# Tracing side-chain substitutions in a nanobody against a GntR family regulator

The target is a GntR family transcriptional regulator from Bacillota, possibly a single domain of it: MNIFLSNLSGKSLYEQIYEQIKQQILEGTLSAGAALPTIRGLAKDLKISVITTARAYSDLERDGFIYSVVGKGSFVSERNQEFVSRQNRSEMRENIQKAVQIARRMNMTRQDFREFVEEVAEGEQWKD

The starting nanobody, numbered sequentially rather than by an antibody scheme, is: QVQLQESGGGLVQAGGSLRLSCTASGRGFSTYSIGWFRQAPGKDREFVAAISTDGRYTDNAGSVKGRFTISRDNAKNTVYLQMNSLKPEDTAVYYCAAIKNGYEFVVENVDYWGQGTQVTVSS

A model of the two together, with the target as the first chain:
Amino acid sequence: MNIFLSNLSGKSLYEQIYEQIKQQILEGTLSAGAALPTIRGLAKDLKISVITTARAYSDLERDGFIYSVVGKGSFVSERNQEFVSRQNRSEMRENIQKAVQIARRMNMTRQDFREFVEEVAEGEQWKD
Amino acid sequence: QVQLQESGGGLVQAGGSLRLSCTASGRGFSTYSIGWFRQAPGKDREFVAAISTDGRYTDNAGSVKGRFTISRDNAKNTVYLQMNSLKPEDTAVYYCAAIKNGYEFVVENVDYWGQGTQVTVSS
């Protein structure tokens, strides 16, 4: 695993670590089930804080690219990407179903519900 | 905004111990890594120790490694610096600092400073 940090990139160190590990996973350079360096080991090799390295690993785990096993370290996930996506979609489905049941109790039409969903969504920030 | 207030400084003999506290108020405390810098007379502020937002990860300056321990109680919005085996060269004003999580602990990255507390170690 090769990580090259630059003060000129305009990105924080944890973002650079995150993106480079993510890219190596997506390219297949880091295979599913492969062990990553320990957070402390990588921080030492890069001569940066453990806190910075820990932030990058936390973000990779949150996004499903790696998983951690207590006492054993961090590993490249293939299953977790698909599993996390399915779990998030399942949770979203459940919440929408609850919202539909409330709308039915209020005697909303399907169109009224769609308009309300759009109104709620307009109050949030979305990626383009 | 985060406001930081230090306590626990004082005079101690070489080889002694002190525990500094940093209590935060205001919004966003949980999103900050908290750490300590110190400034001896005639010197620049230097990094001492830092702790991640969830308390799982810490960094220490080499000069205090093995002697100082940083810990965090998020229920009390408080970070502690336990200073053991104190030496006269540890004499300084100690400042609590808040830095966004994942950023390096350097003076340039500090978003909020405390007022400072004096630690004096006599020989």
């Amino acid at each position: 695993m090769n990580i090259f940090l630059s003060n000129l990139s305009g990105k924080s160190l944890y973002e650079q670590i995150y993106e480079q590990i993510k890219q190596q996973i997506l390219e297949g350079t880091l295979s599913a089930g492969a062990a990553l360096p320990t957070i402390r080991g990588l921080a030492k090799d890069l001569k940066i804080s453990v806190i910075t390295t820990a932030r990058a690993y936390s973000d990779l785990e949150r996004d499903g690219f790696i998983y951690s096993v207590v006492g054993k370290g961090s590993f490249v996930s293939e299953r977790n990407q698909e599993f996390v996506s399915r779990q998030n979609r399942s949770e979203m489905r459940e919440n929408i179903q609850k919202a539909v049941q409330i709308a039915r109790r209020m005697n909303m039409t399907r169109q009224d519900f769609r308009e309300f969903v759009e109104e709620v969504a307009e109050g949030e920030q979305w990626k383009d | 905004q985060v406001q930081l207030q230090e306590s626990g400084g004082g005079l101690v003999q070489a080889g002694g111990s002190l525990r500094l506290s940093c209590t935060a108020s205001g919004r966003g405390f949980s999103t900050y890594s908290i750490g300590w810098f110190r400034q001896a007379p005639g010197k620049d502020r230097e990094f001492v120790a830092a702790i991640s937002t969830d308390g799982r990860y810490t960094d220490n300056a080499g000069s205090v490694k093995g002697r100082f321990t940083i810990s965090r109680d998020n229920a009390k919005n408080t970070v502690y610096l336990q200073m053991n085996s104190l030496k006269p060269e540890d004499t300084a004003v100690y400042y609590c600092a808040a830095i966004k999580n994942g950023y390096e602990f350097v003076v340039e990255n500090v978003d909020y400073w405390g007022q400072g507390t004096q630690v004096t170690v006599s020989s």

All structures and binding outcomes here are computed, not measured.

## 1. Serine in place of Glu104

Should serine replace the binder's Glu104, predicted recognition of the target will deteriorate sharply. In the starting design, this CDR3 glutamate rests against the target's Leu13 and Ile48 and hydrogen-bonds to Ser49, including its backbone, and to Thr52.

The variant cannot be placed reliably on the target, so its contacts are unknown. Serine is probably too short to reach the same partners, and it lacks the carboxylate that accepts hydrogen bonds so well. The starting sequence remains the working design, the best so far and the basis for the next substitution.

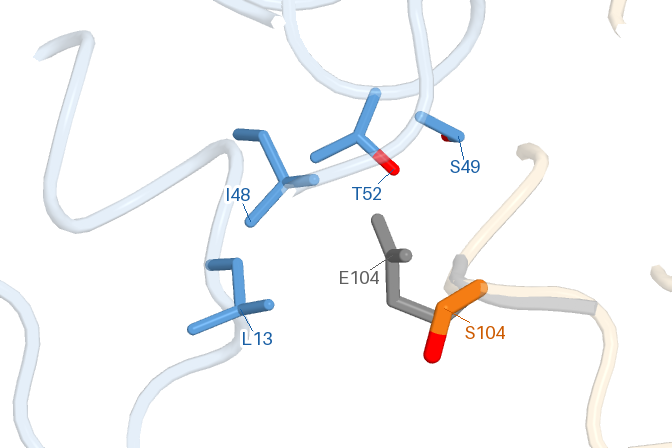
Serine in place of Glu104, laid onto the earlier pose near Leu13, Ile48, Ser49 and Thr52, with the old side chain gray, the new one orange and target residues blue. In every panel, a dashed line is a polar contact in that particular model; some don't hold up in repeat predictions, and the text doesn't count them.

## 2. Valine in place of Gly102

With valine in place of Gly102 in CDR3, the modelled binder grips the target far less well. The glycine's backbone hydrogen-bonds to the target's Thr52, while the valine variant yields no trustworthy binding arrangement.

Glycine lets a loop approach a surface closely and adopt backbone angles that other residues resist. A branched side chain may take away either freedom. The working design keeps glycine.

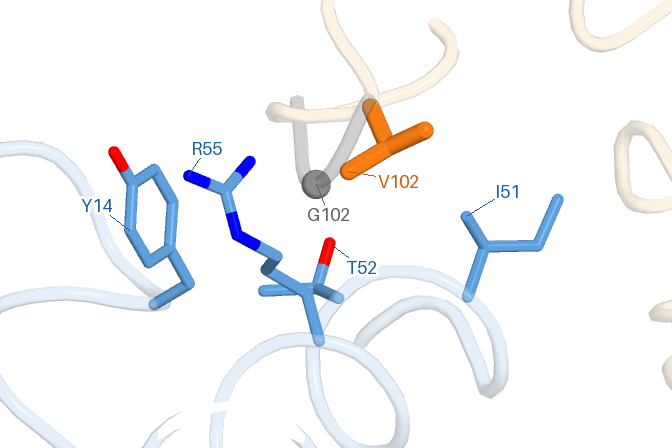
Valine in place of Gly102, with the target's Tyr14, Ile51, Thr52 and Arg55.

## 3. Methionine in place of Tyr57

With methionine in place of Tyr57, the binder is expected to bind much less tightly. This CDR2 tyrosine lies against Ile39, Val50 and Ala54, a nonpolar patch on the target's helices.

Methionine is also hydrophobic, yet its position in the complex is left uncertain. A thin, flexible chain presumably cannot cover the patch as a flat, rigid ring does. Tyrosine stays.

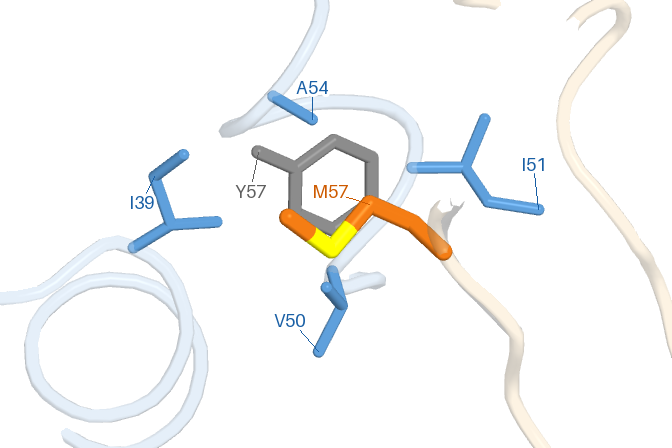
Methionine in place of Tyr57, overlaid on the earlier pose beside the target's Ile39, Val50, Ile51 and Ala54.

## 4. Glutamate in place of Ser52

Modelling suggests that, with glutamate in place of Ser52, the binder loses much of its affinity. The small CDR2 serine sits against the target's Ile51.

No dependable complex emerges for the variant. A likely explanation is that glutamate crowds this spot and brings a charge up against a hydrocarbon side chain, which cannot compensate for the water it displaces. The substitution is dropped.

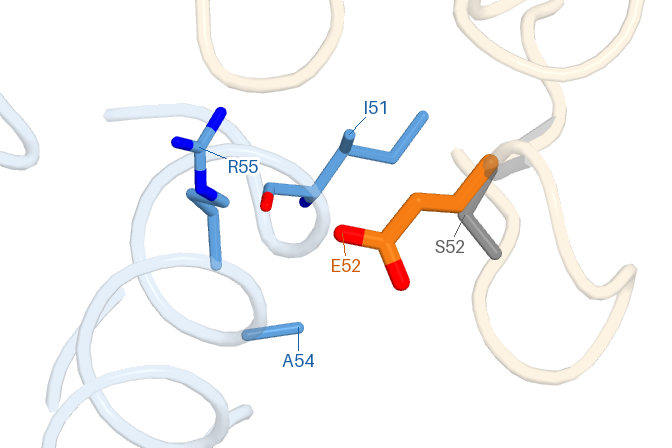
Glutamate in place of Ser52, set on the earlier pose near the target's Ile51, Ala54 and Arg55.

## 5. Tyrosine in place of Ala50

For tyrosine in place of Ala50, the prediction is binding far weaker than the working design's. This CDR2 alanine only grazes the target's Ile51, and the tyrosine variant settles into no convincing orientation.

A light contact does not necessarily mean there is space to fill. The ring may collide with the target or displace neighbouring binder residues. Alanine is retained.

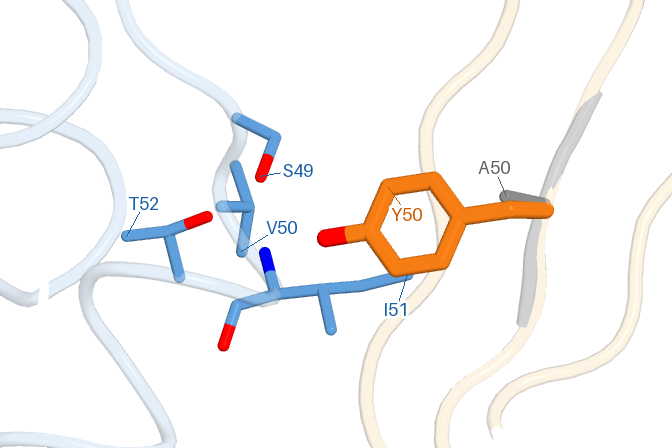
Tyrosine in place of Ala50, superimposed on the earlier pose with the target's Ser49, Val50, Ile51 and Thr52.

## 6. Aspartate in place of Tyr57

The computed effect of aspartate in place of Tyr57 is a large drop in target engagement. The tyrosine's packing against the target's Ile39, Val50 and Ala54 gives way to a complex too uncertain to interpret.

Aspartate is short and charged, an unlikely partner for a nonpolar patch. Since neutral methionine also fares badly, the missing ring is a better common explanation than charge alone. The working design is unchanged.

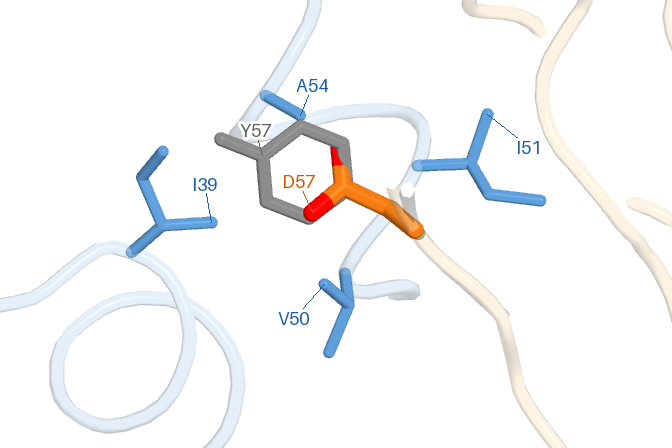
Aspartate in place of Tyr57, laid onto the earlier pose by the target's Ile39, Val50, Ile51 and Ala54.

## 7. Phenylalanine in place of Thr58

Should phenylalanine replace Thr58 in CDR2, predicted recognition of the target will improve. Both the old and the new side chain merely brush the target's Arg40 and Val50, so the contacts do not explain the gain.

An aromatic ring can interact favourably with arginine or help steady its own loop, but neither is established here. Phe58 enters the working design.

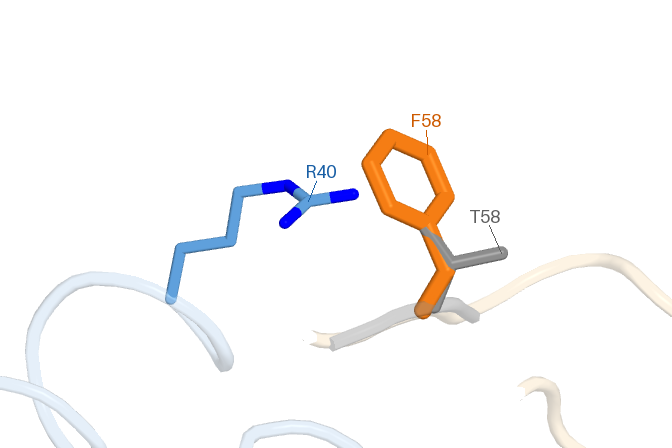
Phenylalanine in place of Thr58, shown with the target's Arg40.

## 8. Phenylalanine in place of Glu104

With phenylalanine in place of Glu104, the modelled binder has a far poorer grip on the target. The glutamate packs against the target's Leu13, Ile48 and Ser49 while hydrogen-bonding to Ser49 and Thr52. The variant has no credible docked structure.

A ring might seem suited to leucine and isoleucine neighbours, but it cannot supply those hydrogen bonds. Together with the serine result, this suggests that the site needs both reach and a polar tip. Glu104 stays.

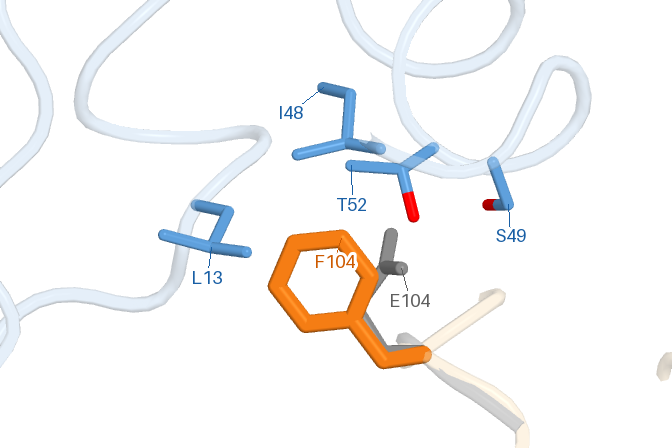
Phenylalanine in place of Glu104, overlaid on the earlier pose among the target's Leu13, Ile48, Ser49 and Thr52.

## 9. Glutamate in place of Asn101

With glutamate in place of Asn101 in CDR3, the binder is expected to bind less tightly. The backbone hydrogen bond to the target's Arg55 survives, and the new side chain adds packing against Ile51 and Arg55. However, the binder's Glu104 loses contact with the target's Ile48.

An acid near arginine looks attractive, but no salt bridge appears. The added packing may come at the cost of shifting the rest of the loop. The working design keeps asparagine.

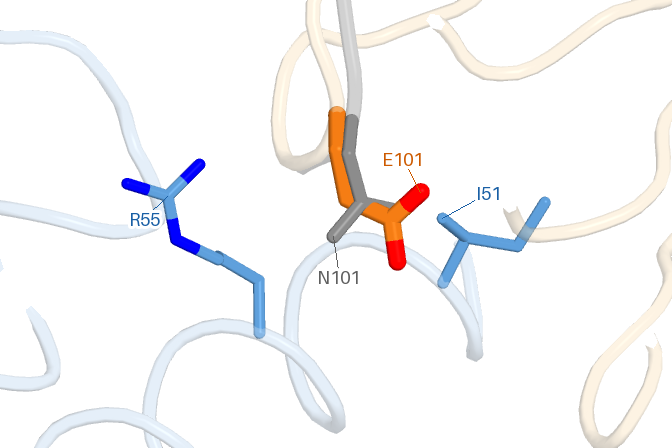
Glutamate in place of Asn101, next to the target's Ile51 and Arg55.

## 10. Phenylalanine in place of Tyr57

Modelling suggests that, with phenylalanine in place of Tyr57, the binder retains about the same affinity. The new ring covers the target's Ile39, Val50 and Ala54, just as the old one does.

This substitution removes only the hydroxyl, which therefore seems dispensable. Alongside methionine and aspartate, it points to the aromatic ring as the useful feature. With no clear gain, tyrosine remains.

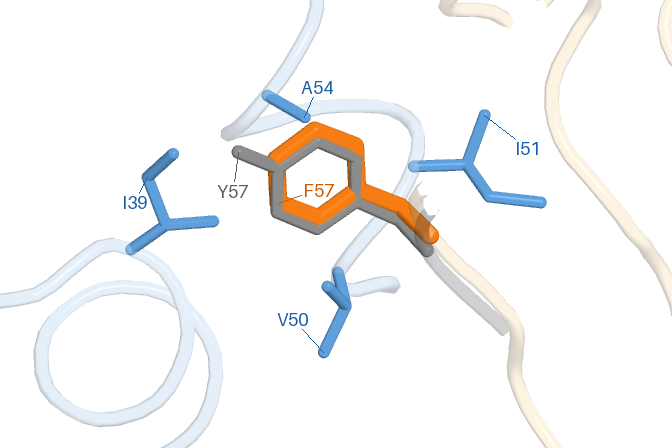
Phenylalanine in place of Tyr57, with the target's Ile39, Val50, Ile51 and Ala54.

## 11. Leucine in place of Phe58

For leucine in place of Phe58, the prediction is weaker binding than the working design's. Leucine makes the same glancing contact with the target's Arg40 and Val50, so again the contacts offer no explanation.

Phenylalanine outperforms both threonine and leucine, hinting that its size or aromatic shape matters beyond simple hydrophobicity. Phe58 is kept.

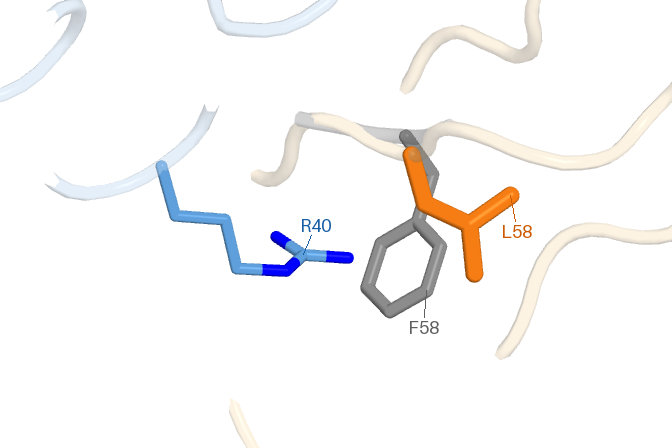
Leucine in place of Phe58, near the target's Arg40.

## 12. Glutamate in place of Tyr103

The computed effect of glutamate in place of Tyr103 in CDR3 is stronger target engagement. Tyrosine leans on the target's Ser12 and Tyr14, whereas glutamate gives up that packing and hydrogen-bonds to Ser12.

The effects spread along the interface. The binder's Asp59 gains a hydrogen bond to the target's Ser49, while Glu104 loses its bond to that serine's side chain and its packing against Ile48. A polar partner may suit the Ser12 loop better than a ring, though the rearrangement could also contribute. Glu103 joins Phe58 in the working design.

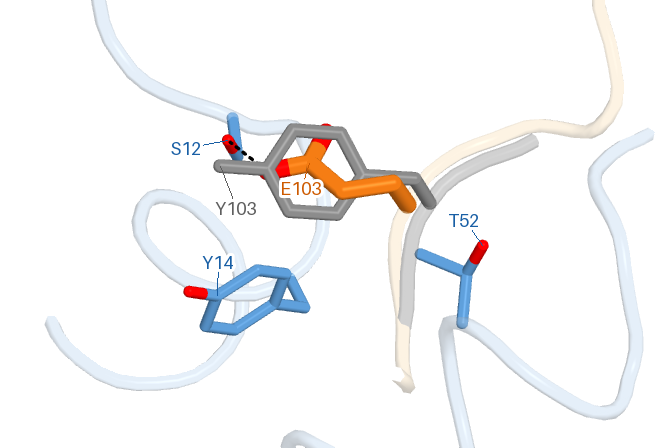
Glutamate in place of Tyr103, with the target's Ser12, Tyr14 and Thr52.

## 13. Proline in place of Phe105

Should proline replace Phe105 in CDR3, predicted recognition of the target will improve. The large phenylalanine scarcely reaches the target's Ile51, while the compact proline nestles against Ser49. Next door, the binder's Glu104 regains packing against the target's Ile48 and Ser49.

Proline restricts the backbone, so it may hold the loop in a shape that seats Glu104 well. Pro105 is carried forward.

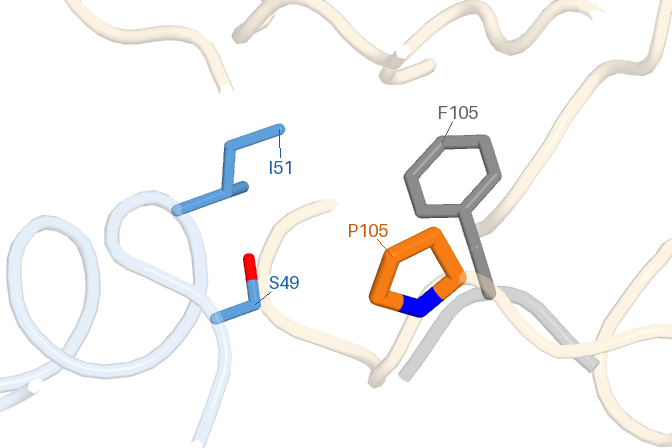
Proline in place of Phe105, beside the target's Ser49 and Ile51.

## 14. Glycine in place of Ser52

With glycine in place of Ser52, the modelled binder holds the target much more weakly. Serine's contact with the target's Ile51 has no identifiable replacement, because the variant cannot be positioned with confidence.

Glycine removes the side chain and may loosen CDR2. As the larger glutamate also fares poorly, this position appears to need a close fit that serine provides. Serine stays.

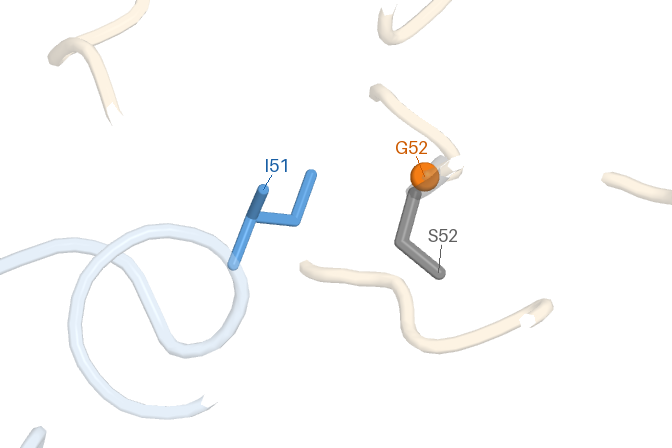
Glycine in place of Ser52, set on the earlier pose next to the target's Ile51.

## 15. Aspartate in place of Gly102

With aspartate in place of Gly102, the binder is expected to bind far less tightly. Aspartate packs against the target's Ile51 and Arg55, but the backbone hydrogen bond from position 102 to Thr52 disappears.

The binder's Glu104 picks up hydrogen bonds to Ser49 and, through its backbone, to Thr52. Meanwhile, Tyr57 loses contact with the target's Val50, Asp59 loses its bond to the Ser49 side chain, and Glu103 loses its bond to Ser12. Given the valine result, a side chain here probably disturbs the fit whether it is charged or nonpolar. Glycine is retained.

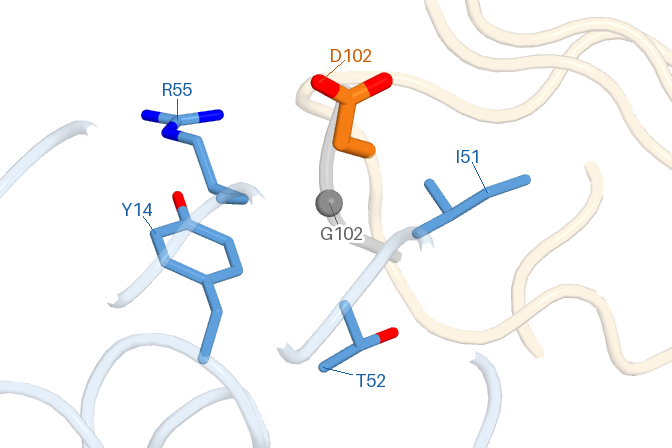
Aspartate in place of Gly102, with the target's Tyr14, Ile51, Thr52 and Arg55.

## What this target wants from a binder

The best design carries Phe58, Glu103 and Pro105. It is predicted to bind far better than the starting nanobody, with a confidently modelled interface.

Its sequence is: QVQLQESGGGLVQAGGSLRLSCTASGRGFSTYSIGWFRQAPGKDREFVAAISTDGRYFDNAGSVKGRFTISRDNAKNTVYLQMNSLKPEDTAVYYCAAIKNGEEPVVENVDYWGQGTQVTVSS

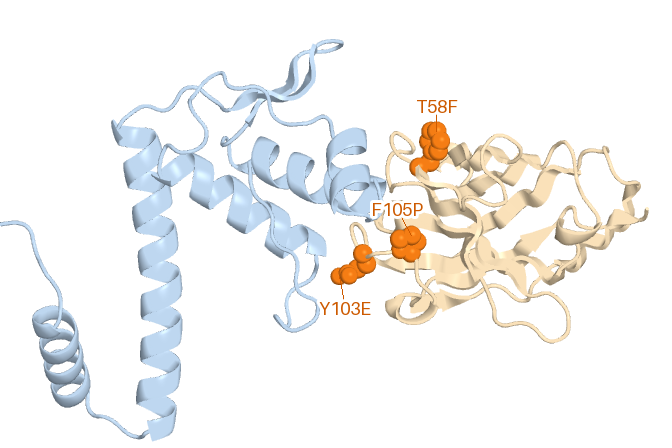
The whole final complex, with the target pale blue, the binder pale orange and side chains that differ from the start as orange spheres.

In CDR2, the predictions favour an aromatic ring at position 57, either tyrosine or phenylalanine, over the target's Ile39, Val50 and Ala54. Near the target's Ile51, they favour keeping the binder's small Ala50 and Ser52. Phenylalanine is preferred at 58, for reasons the contacts leave open. Asp59 hydrogen-bonds to the target's Ser49 and the backbone of Val50, although no variant tests its importance.

In CDR3, they favour Asn101 and Gly102, whose backbones bond to the target's Arg55 and Thr52, followed by Glu103 as a polar partner for Ser12. Glu104 appears central, packing against Leu13 and Ile48 while hydrogen-bonding to the Ser49 backbone and Thr52. A compact, rigid proline suits position 105.

The predictions argue against losing the ring at 57, putting bulk at 50, enlarging or removing the side chain at 52, placing glutamate at 101, adding a side chain at 102, and making 104 short or nonpolar. New contacts at one position seem worthwhile only when the rest of the interface stays well seated.